Biochemist: The target is a TIR domain-containing protein from an unclassified Nostoc: MTDPQRYEENNEKALKKLAWTIQASQCQFKLILARCNYASLYDTLIEKLHKICECDINVFHLKESEMDLYNIMREESNDEVQVLMILGLESLYNLPQFWTSANYMHKEFFNNFSFPLVLWINNDVYQQMMQLAPDLENWATTINFLSCLFPSS

The starting binder is a nanobody: QVQLQESGGGLVQAGGSLRLSCTTSGFTSRTKAISWFRQAPGEEREFVGEIRYRSGTTRYADSVKGRFTISRDNAKNTFYLQMNSLKTEDTAVYYCARSLLAARYGYPDIWFDPWGQGTQVTVSS

Predicted starting complex, target first:
Amino acid sequence: MTDPQRYEENNEKALKKLAWTIQASQCQFKLILARCNYASLYDTLIEKLHKICECDINVFHLKESEMDLYNIMREESNDEVQVLMILGLESLYNLPQFWTSANYMHKEFFNNFSFPLVLWINNDVYQQMMQLAPDLENWATTINFLSCLFPSS
Amino acid sequence: QVQLQESGGGLVQAGGSLRLSCTTSGFTSRTKAISWFRQAPGEEREFVGEIRYRSGTTRYADSVKGRFTISRDNAKNTFYLQMNSLKTEDTAVYYCARSLLAARYGYPDIWFDPWGQGTQVTVSS
């Protein structure tokens, strides 16, 4: 039993918080975890975010074989990036290696990048992060989207 | 509201060249890029390349890199896709679309608004 309007209102509040966090984090590295259990909704949530965030949104869809978050940040960085969003963690062949690699490099993110990084993750991905990348997770700000949100037409 | 119109499609022999045009009615400040896509019958729509609206920086799919070039004529509100060394596998309907955000390796339709109506390119052997 759910009230779709209540969940939709919560997600609108979460989108506003995400937009404000991104805008407040300009010119500095900030790790943001956008938690939503329905990966099919990520594209729509990002489209809605685009309408309310006055920033250039850059999105990177992980290839399933990717294991090196730091290298993605290095290759995707330039003077025009205001936020980088990462999708597809739930589909990686080797998520444990992705997290252990990122945790090993956790200080380098703060030393070498000056824009916010948003990871779109479900619960399973987040639980692995807590186990395998605790140093990186400790620095993160989390924004929760309701897990029961259904797409509307 | 913004509208896009493709033109310049047609029949060309393999090894030949063709230039497509994408003419716009105008853009808002939220325009990120003009992107080109193509779709062959029975296939999913495929990213071809893009030109960033503010910087003019271009990017191309690996399948067309070195053969296709995107450019623009600001005076005519027109963007071009120059296609050289055409192959039969380049046969498709080609679309231009306004990109609202920058993406790599995934291009959901809702991140582009509007789409052009498409123009057919046929490459014969």

How does it sit on the target?

Structural biologist: Every structure and binding outcome here is computed rather than measured. Numbering runs sequentially along each chain, without an antibody scheme. The binder's CDR3 loop lies along a target strand, pairing backbones with Ile57, Val59 and His61, and also reaches the target helix bearing Asp43 and His50. CDR1 and CDR2 add salt bridges.

Biochemist: The binder's Ser55, in CDR2, grazes the target's Glu80. With alanine in its place, would binding suffer?

Structural biologist: Yes, predicted binding suffers badly, and no reliable pose emerges. So faint a contact doesn't explain so large a loss.

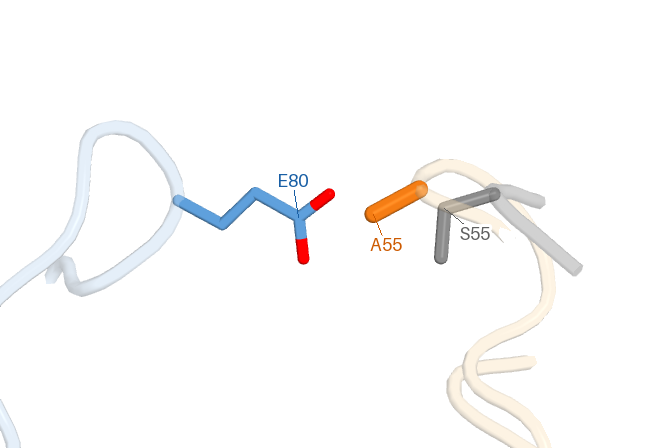
Alanine (orange) in place of Ser55 (gray), with the target's Glu80 (blue). These views use one predicted model apiece and draw its polar contacts as dashes; the text follows the consensus of the predictions, so the two can differ.

Biochemist: Arg30, in CDR1, forms a salt bridge with the target's Glu54 and a hydrogen bond to its His50 backbone. Does asparagine in its place improve or worsen binding?

Structural biologist: It improves predicted binding, making this the best design so far. Asn30 merely brushes the target's His50 and the salt bridge is gone, so the contacts don't account for the gain.

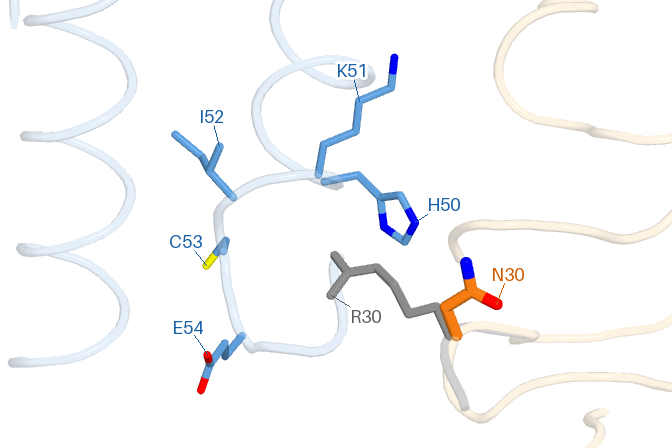
Asparagine in place of Arg30, with target residues His50 through Glu54.

Biochemist: We keep Asn30, then. In CDR3, Arg104 pairs backbones with the target's Val59 and His61, rests against Phe60 and forms a salt bridge with Glu76. Can a mutant with leucine there out-bind the best design so far?

Structural biologist: No, it is predicted to fall far short, with no convincing placement on the target. Leucine has no charge to offer Glu76, which may be the reason.

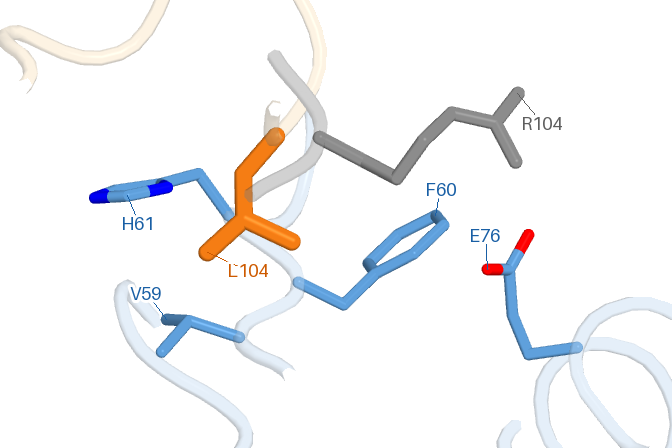
Leucine in place of Arg104, overlaid on the earlier pose, with the target's Val59, Phe60, His61 and Glu76.

Biochemist: The backbone of the binder's Gly106 hydrogen-bonds to the target's His61. What does asparagine in place of that glycine do to affinity?

Structural biologist: It sharply lowers predicted affinity and leaves the pose uncertain. A short polar side chain may disturb the loop without adding useful packing.

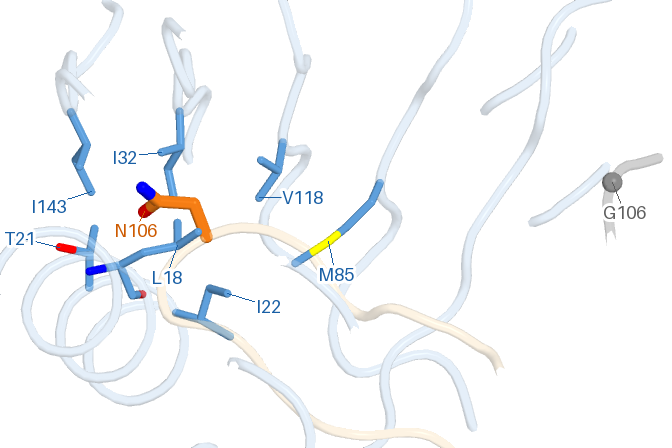
Asparagine in place of Gly106, overlaid on the earlier pose, with target residues including Leu18, Ile32 and Met85.

Biochemist: If arginine took the place of Gly106, beside the target's His61, would binding suffer?

Structural biologist: Yes, the predicted loss is again large, and no dependable pose appears. Perhaps a long, flexible, charged side chain fits this spot poorly.

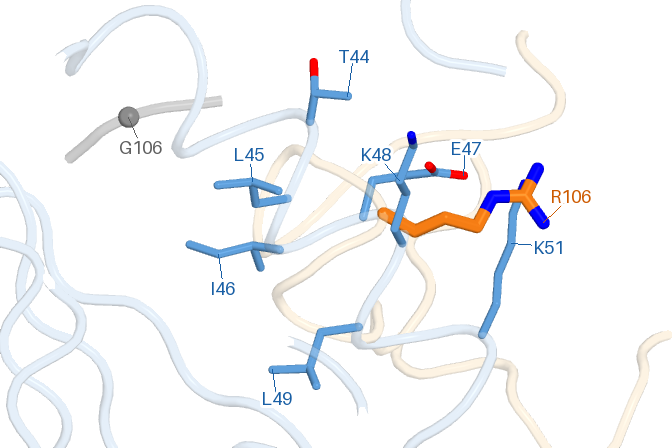
Arginine in place of Gly106, overlaid on the earlier pose, with target residues including Thr44, Ile46 and Glu47.

Biochemist: Trp111, in CDR3, lies against the target's Asp43, Ile46, Glu47, Val59 and His61, and hydrogen-bonds to the Asp43 backbone. Does histidine in its place improve or worsen binding?

Structural biologist: It greatly worsens modelled binding, and the binder can't be placed with confidence. Histidine is probably too small and polar to span helix and strand as the indole does.

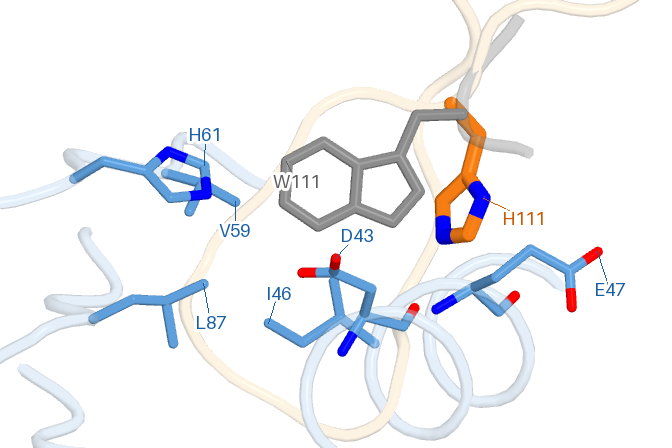
Histidine in place of Trp111, overlaid on the earlier pose, with the target's Asp43, Ile46 and Val59.

Biochemist: Tyr105, also in CDR3, leans on the target's Phe60 and Lys63. Can a mutant with glutamate there out-bind the best design so far?

Structural biologist: No, its computed binding is far weaker, with no trustworthy pose. Glutamate could in principle pair with the lysine, but it is likely a poor substitute for a ring against Phe60.

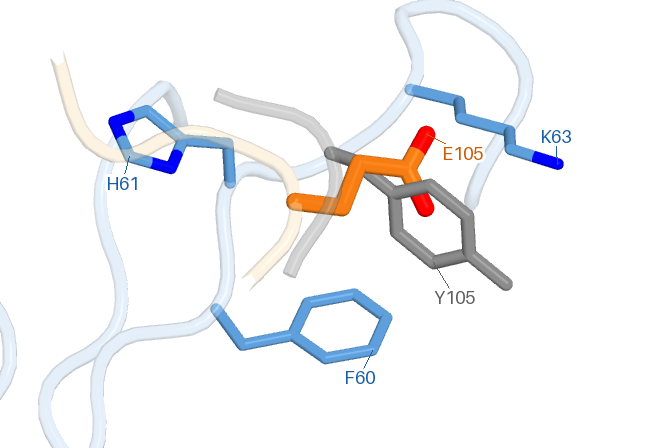
Glutamate in place of Tyr105, overlaid on the earlier pose, with the target's Phe60, His61 and Lys63.

Biochemist: Ala102, in CDR3, pairs backbones with the target's Ile57 and Val59 and touches Asn58. What does phenylalanine in its place do to affinity?

Structural biologist: It raises predicted affinity greatly, and this becomes the best design so far. Phe102 keeps those contacts and also reaches the target's Asp56. The ring probably covers surface that a methyl group leaves exposed, and may shelter the backbone hydrogen bonds from water.

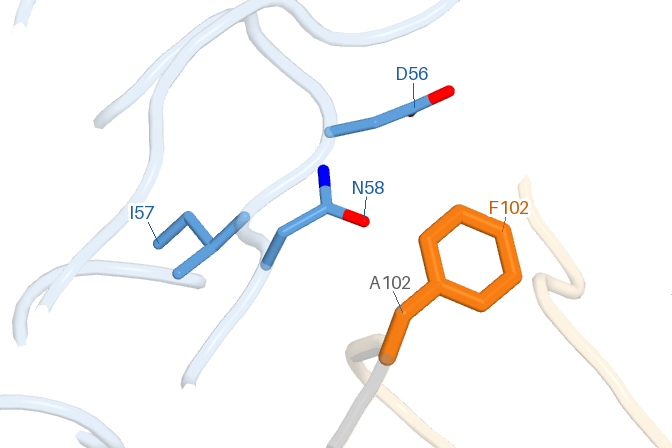
Phenylalanine in place of Ala102, with the target's Asp56, Ile57 and Asn58.

Biochemist: With Asn30 and Phe102 in the binder, Gly106 only skims the target's His61. If tyrosine replaced that glycine, would binding suffer?

Structural biologist: No, binding is actually predicted to improve, so Tyr106 is carried forward too. It hydrogen-bonds to the target's Asp43 and nestles against Asp43, His61 and Leu87. A flat ring with a polar tip seems to suit this mixed surface. The asparagine and arginine mutants lack Phe102, though, so the side chain at 106 may not be the whole difference.

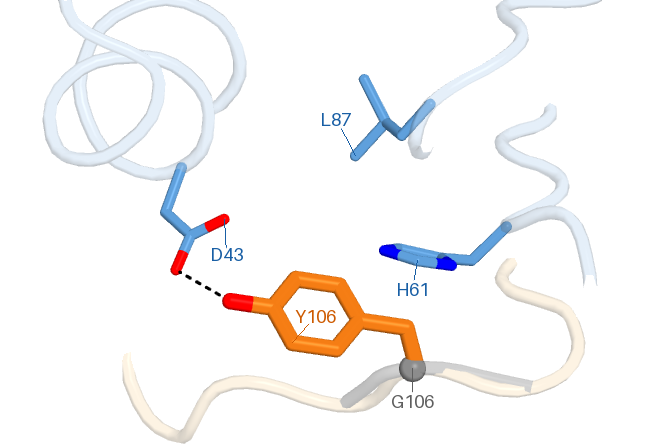
Tyrosine in place of Gly106, with the target's Asp43, His61 and Leu87.

Biochemist: The binder's Tyr105 now rests on the target's Phe60 alone. Does threonine in its place improve or worsen binding?

Structural biologist: It worsens predicted binding considerably. Thr105 still touches Phe60 and adds a hydrogen bond to the target's His61 backbone, but the binder's Arg104 loses its backbone bond to His61. The smaller, branched side chain may both cover less surface and distort the strand pairing.

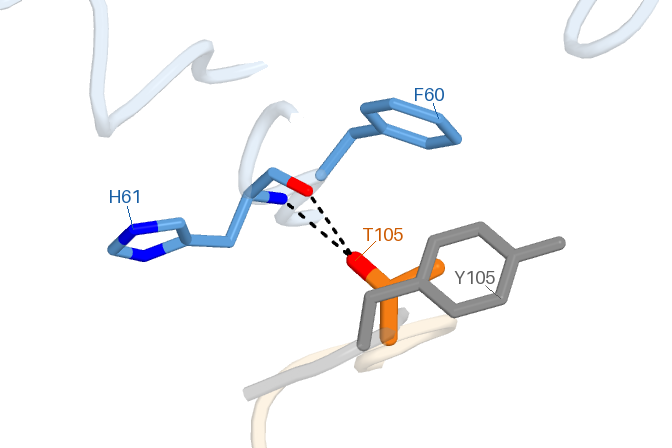
Threonine in place of Tyr105, with the target's Phe60 and His61.

Biochemist: The binder's Trp111 now contacts the target's Asp43, Ile46, Glu47, Val59 and Leu87. Can a mutant with alanine there out-bind the best design so far?

Structural biologist: No, it falls far short in the prediction, and its position on the target is unresolved. Removing the indole presumably leaves a gap over those hydrophobic side chains.

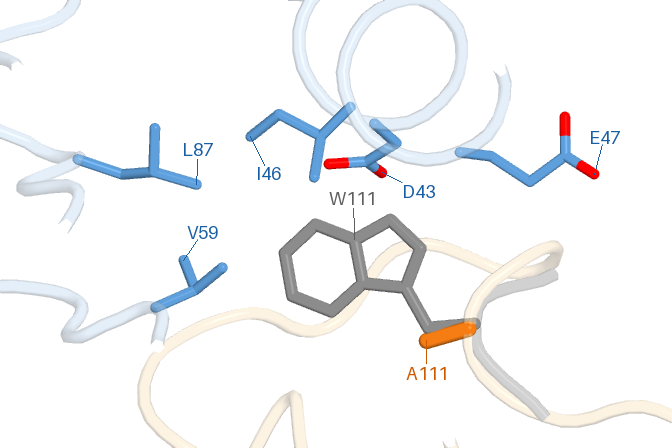
Alanine in place of Trp111, overlaid on the earlier pose, with the target's Asp43, Ile46, Val59 and Leu87.

Biochemist: What does lysine in place of the binder's Ser55, still just within reach of the target's Glu80, do to affinity?

Structural biologist: Nothing meaningful; predicted affinity holds steady, so serine stays. Lys55 lies against Glu80 and forms a salt bridge with it, but the attraction may only repay the cost of shedding water and ordering a flexible side chain.

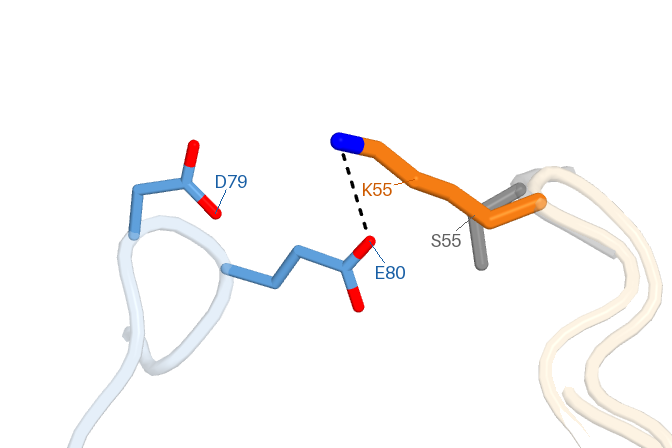
Lysine in place of Ser55, with the target's Asp79 and Glu80.

Biochemist: The binder's Phe102 covers the target's Asp56 and Asn58. With glutamine in its place, would binding suffer?

Structural biologist: Yes, it is expected to suffer heavily. Gln102 keeps the backbone pairing and the Asn58 contact but loses Asp56, and the binder's Leu101 comes away from the target's Val59. Taken with alanine, this suggests the ring supplies packing that backbone bonds can't replace.

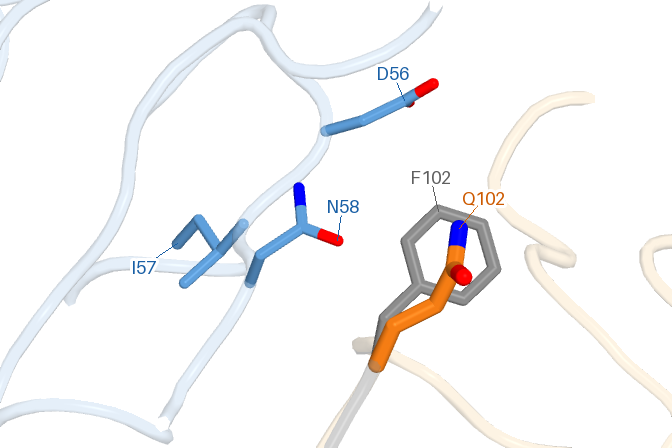
Glutamine in place of Phe102, with the target's Asp56, Ile57 and Asn58.

Biochemist: The binder's Trp111 spans the target's helix and strand while bonding to the Asp43 backbone. Does tyrosine in its place improve or worsen binding?

Structural biologist: It makes computed binding much worse. Tyr111 hydrogen-bonds to the target's Asp43 and touches Asp43 and Val59, but loses Ile46, Glu47 and Leu87. The binder's Tyr106 also leaves Leu87. Apparently a hydrogen bond can't make up for a smaller ring.

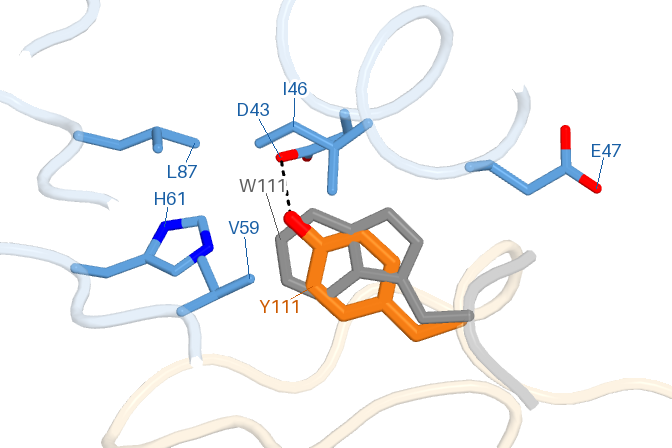
Tyrosine in place of Trp111, with the target's Asp43, Ile46, Val59 and Leu87.

Biochemist: Can a mutant with phenylalanine in place of Trp111, on that same patch, out-bind the best design so far?

Structural biologist: No, it is predicted to fall far behind. Phe111 meets the target's Asp43, Ile46 and Val59, but misses Glu47 and Leu87 and has no hydrogen bond to donate. Being aromatic seems insufficient here.

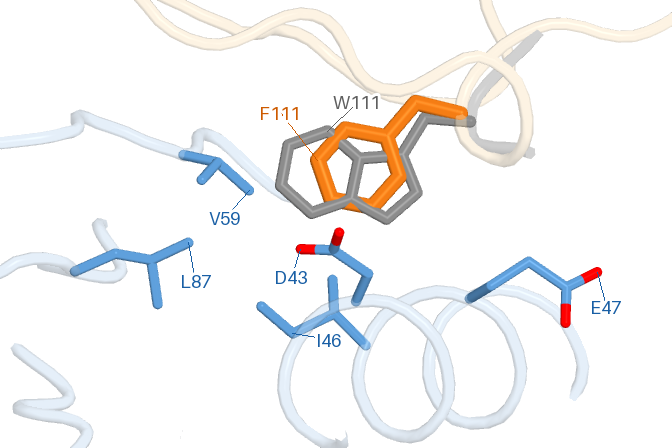
Phenylalanine in place of Trp111, with the target's Asp43, Ile46, Glu47, Val59 and Leu87.

Biochemist: The binder's Arg104 still engages the target's Val59, Phe60, His61 and Glu76. What does leucine in its place do to affinity now that the binder has Phe102 and Tyr106?

Structural biologist: It lowers predicted affinity steeply here too. Leu104 keeps the backbone bond to Val59 and the contact with Phe60, but loses the Glu76 salt bridge and the backbone bond to His61. Hydrophobic contact alone appears unable to replace them.

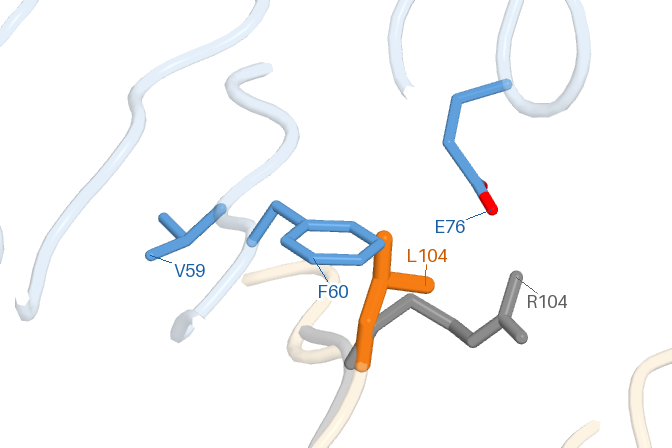
Leucine in place of Arg104, with the target's Val59, Phe60 and Glu76.

Biochemist: If tyrosine replaced Arg104, against the target's Phe60 and Glu76, would binding suffer?

Structural biologist: Yes, severely, according to the prediction. Tyr104 keeps and loses the same contacts as leucine, and the binder's Tyr106 slips off the target's Leu87. Both replacements are uncharged, which suggests the salt bridge helps hold this stretch of CDR3 in position.

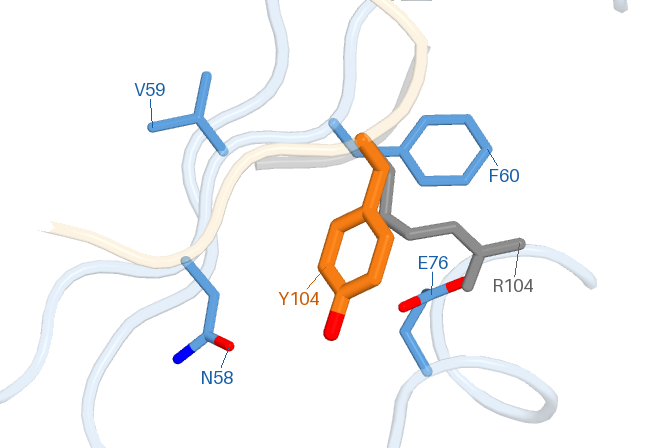
Tyrosine in place of Arg104, with the target's Asn58, Val59, Phe60 and Glu76.

Biochemist: Arg52, in CDR2, forms a salt bridge with the target's Glu80. Does lysine in its place improve or worsen binding?

Structural biologist: Neither; the prediction looks neutral, and arginine stays. Lys52 makes the same salt bridge, so either positive side chain seems to serve.

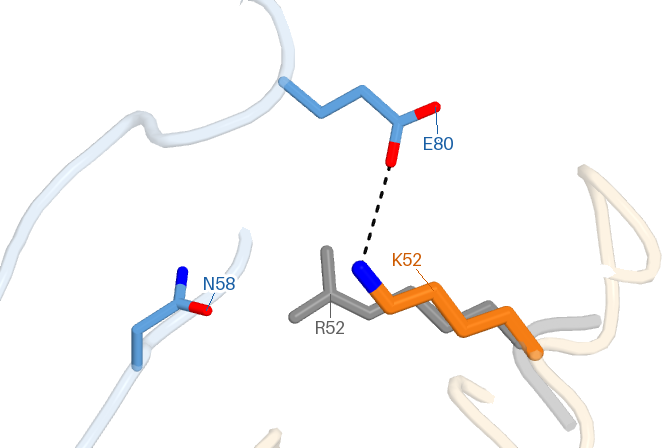
Lysine in place of Arg52, with the target's Asn58 and Glu80.

Biochemist: Which design is best overall?

Structural biologist: The one with asparagine in place of Arg30, phenylalanine in place of Ala102 and tyrosine in place of Gly106. Its interface is confidently modelled, and it is predicted to bind far better than the start.

Its sequence is: QVQLQESGGGLVQAGGSLRLSCTTSGFTSNTKAISWFRQAPGEEREFVGEIRYRSGTTRYADSVKGRFTISRDNAKNTFYLQMNSLKTEDTAVYYCARSLLFARYYYPDIWFDPWGQGTQVTVSS

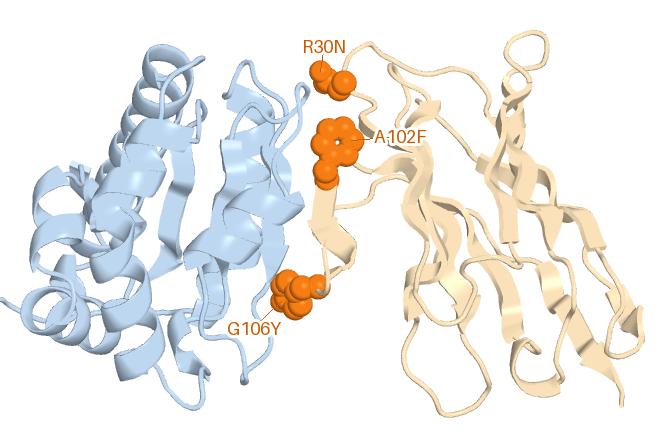
The final complex, with the target pale blue, the binder pale orange and the side chains that differ from the start as orange spheres.

Biochemist: So what does this target want from a binder?

Structural biologist: The predictions favor a CDR3 that pairs backbones with the target's Ile57, Val59 and His61 and surrounds that pairing with large side chains. They favor phenylalanine at 102 over the target's Asp56 and Asn58, arginine at 104 for its Glu76, tyrosine at 105 on its Phe60, and tyrosine at 106 against its Asp43, His61 and Leu87. At 111 they favor tryptophan, whose broad indole covers the target's Ile46, Val59 and Leu87 while bonding to the Asp43 backbone.

Outside CDR3, salt bridges are a poor guide to predicted binding: asparagine beats arginine at binder position 30, and lysine adds nothing at 55. Arginine and lysine do equally well at 52. The replacements to avoid are alanine at 55, alanine or glutamine at 102, leucine or tyrosine at 104, loss of the ring at 105, anything smaller than tryptophan at 111 and, at least without Phe102, asparagine or arginine at 106.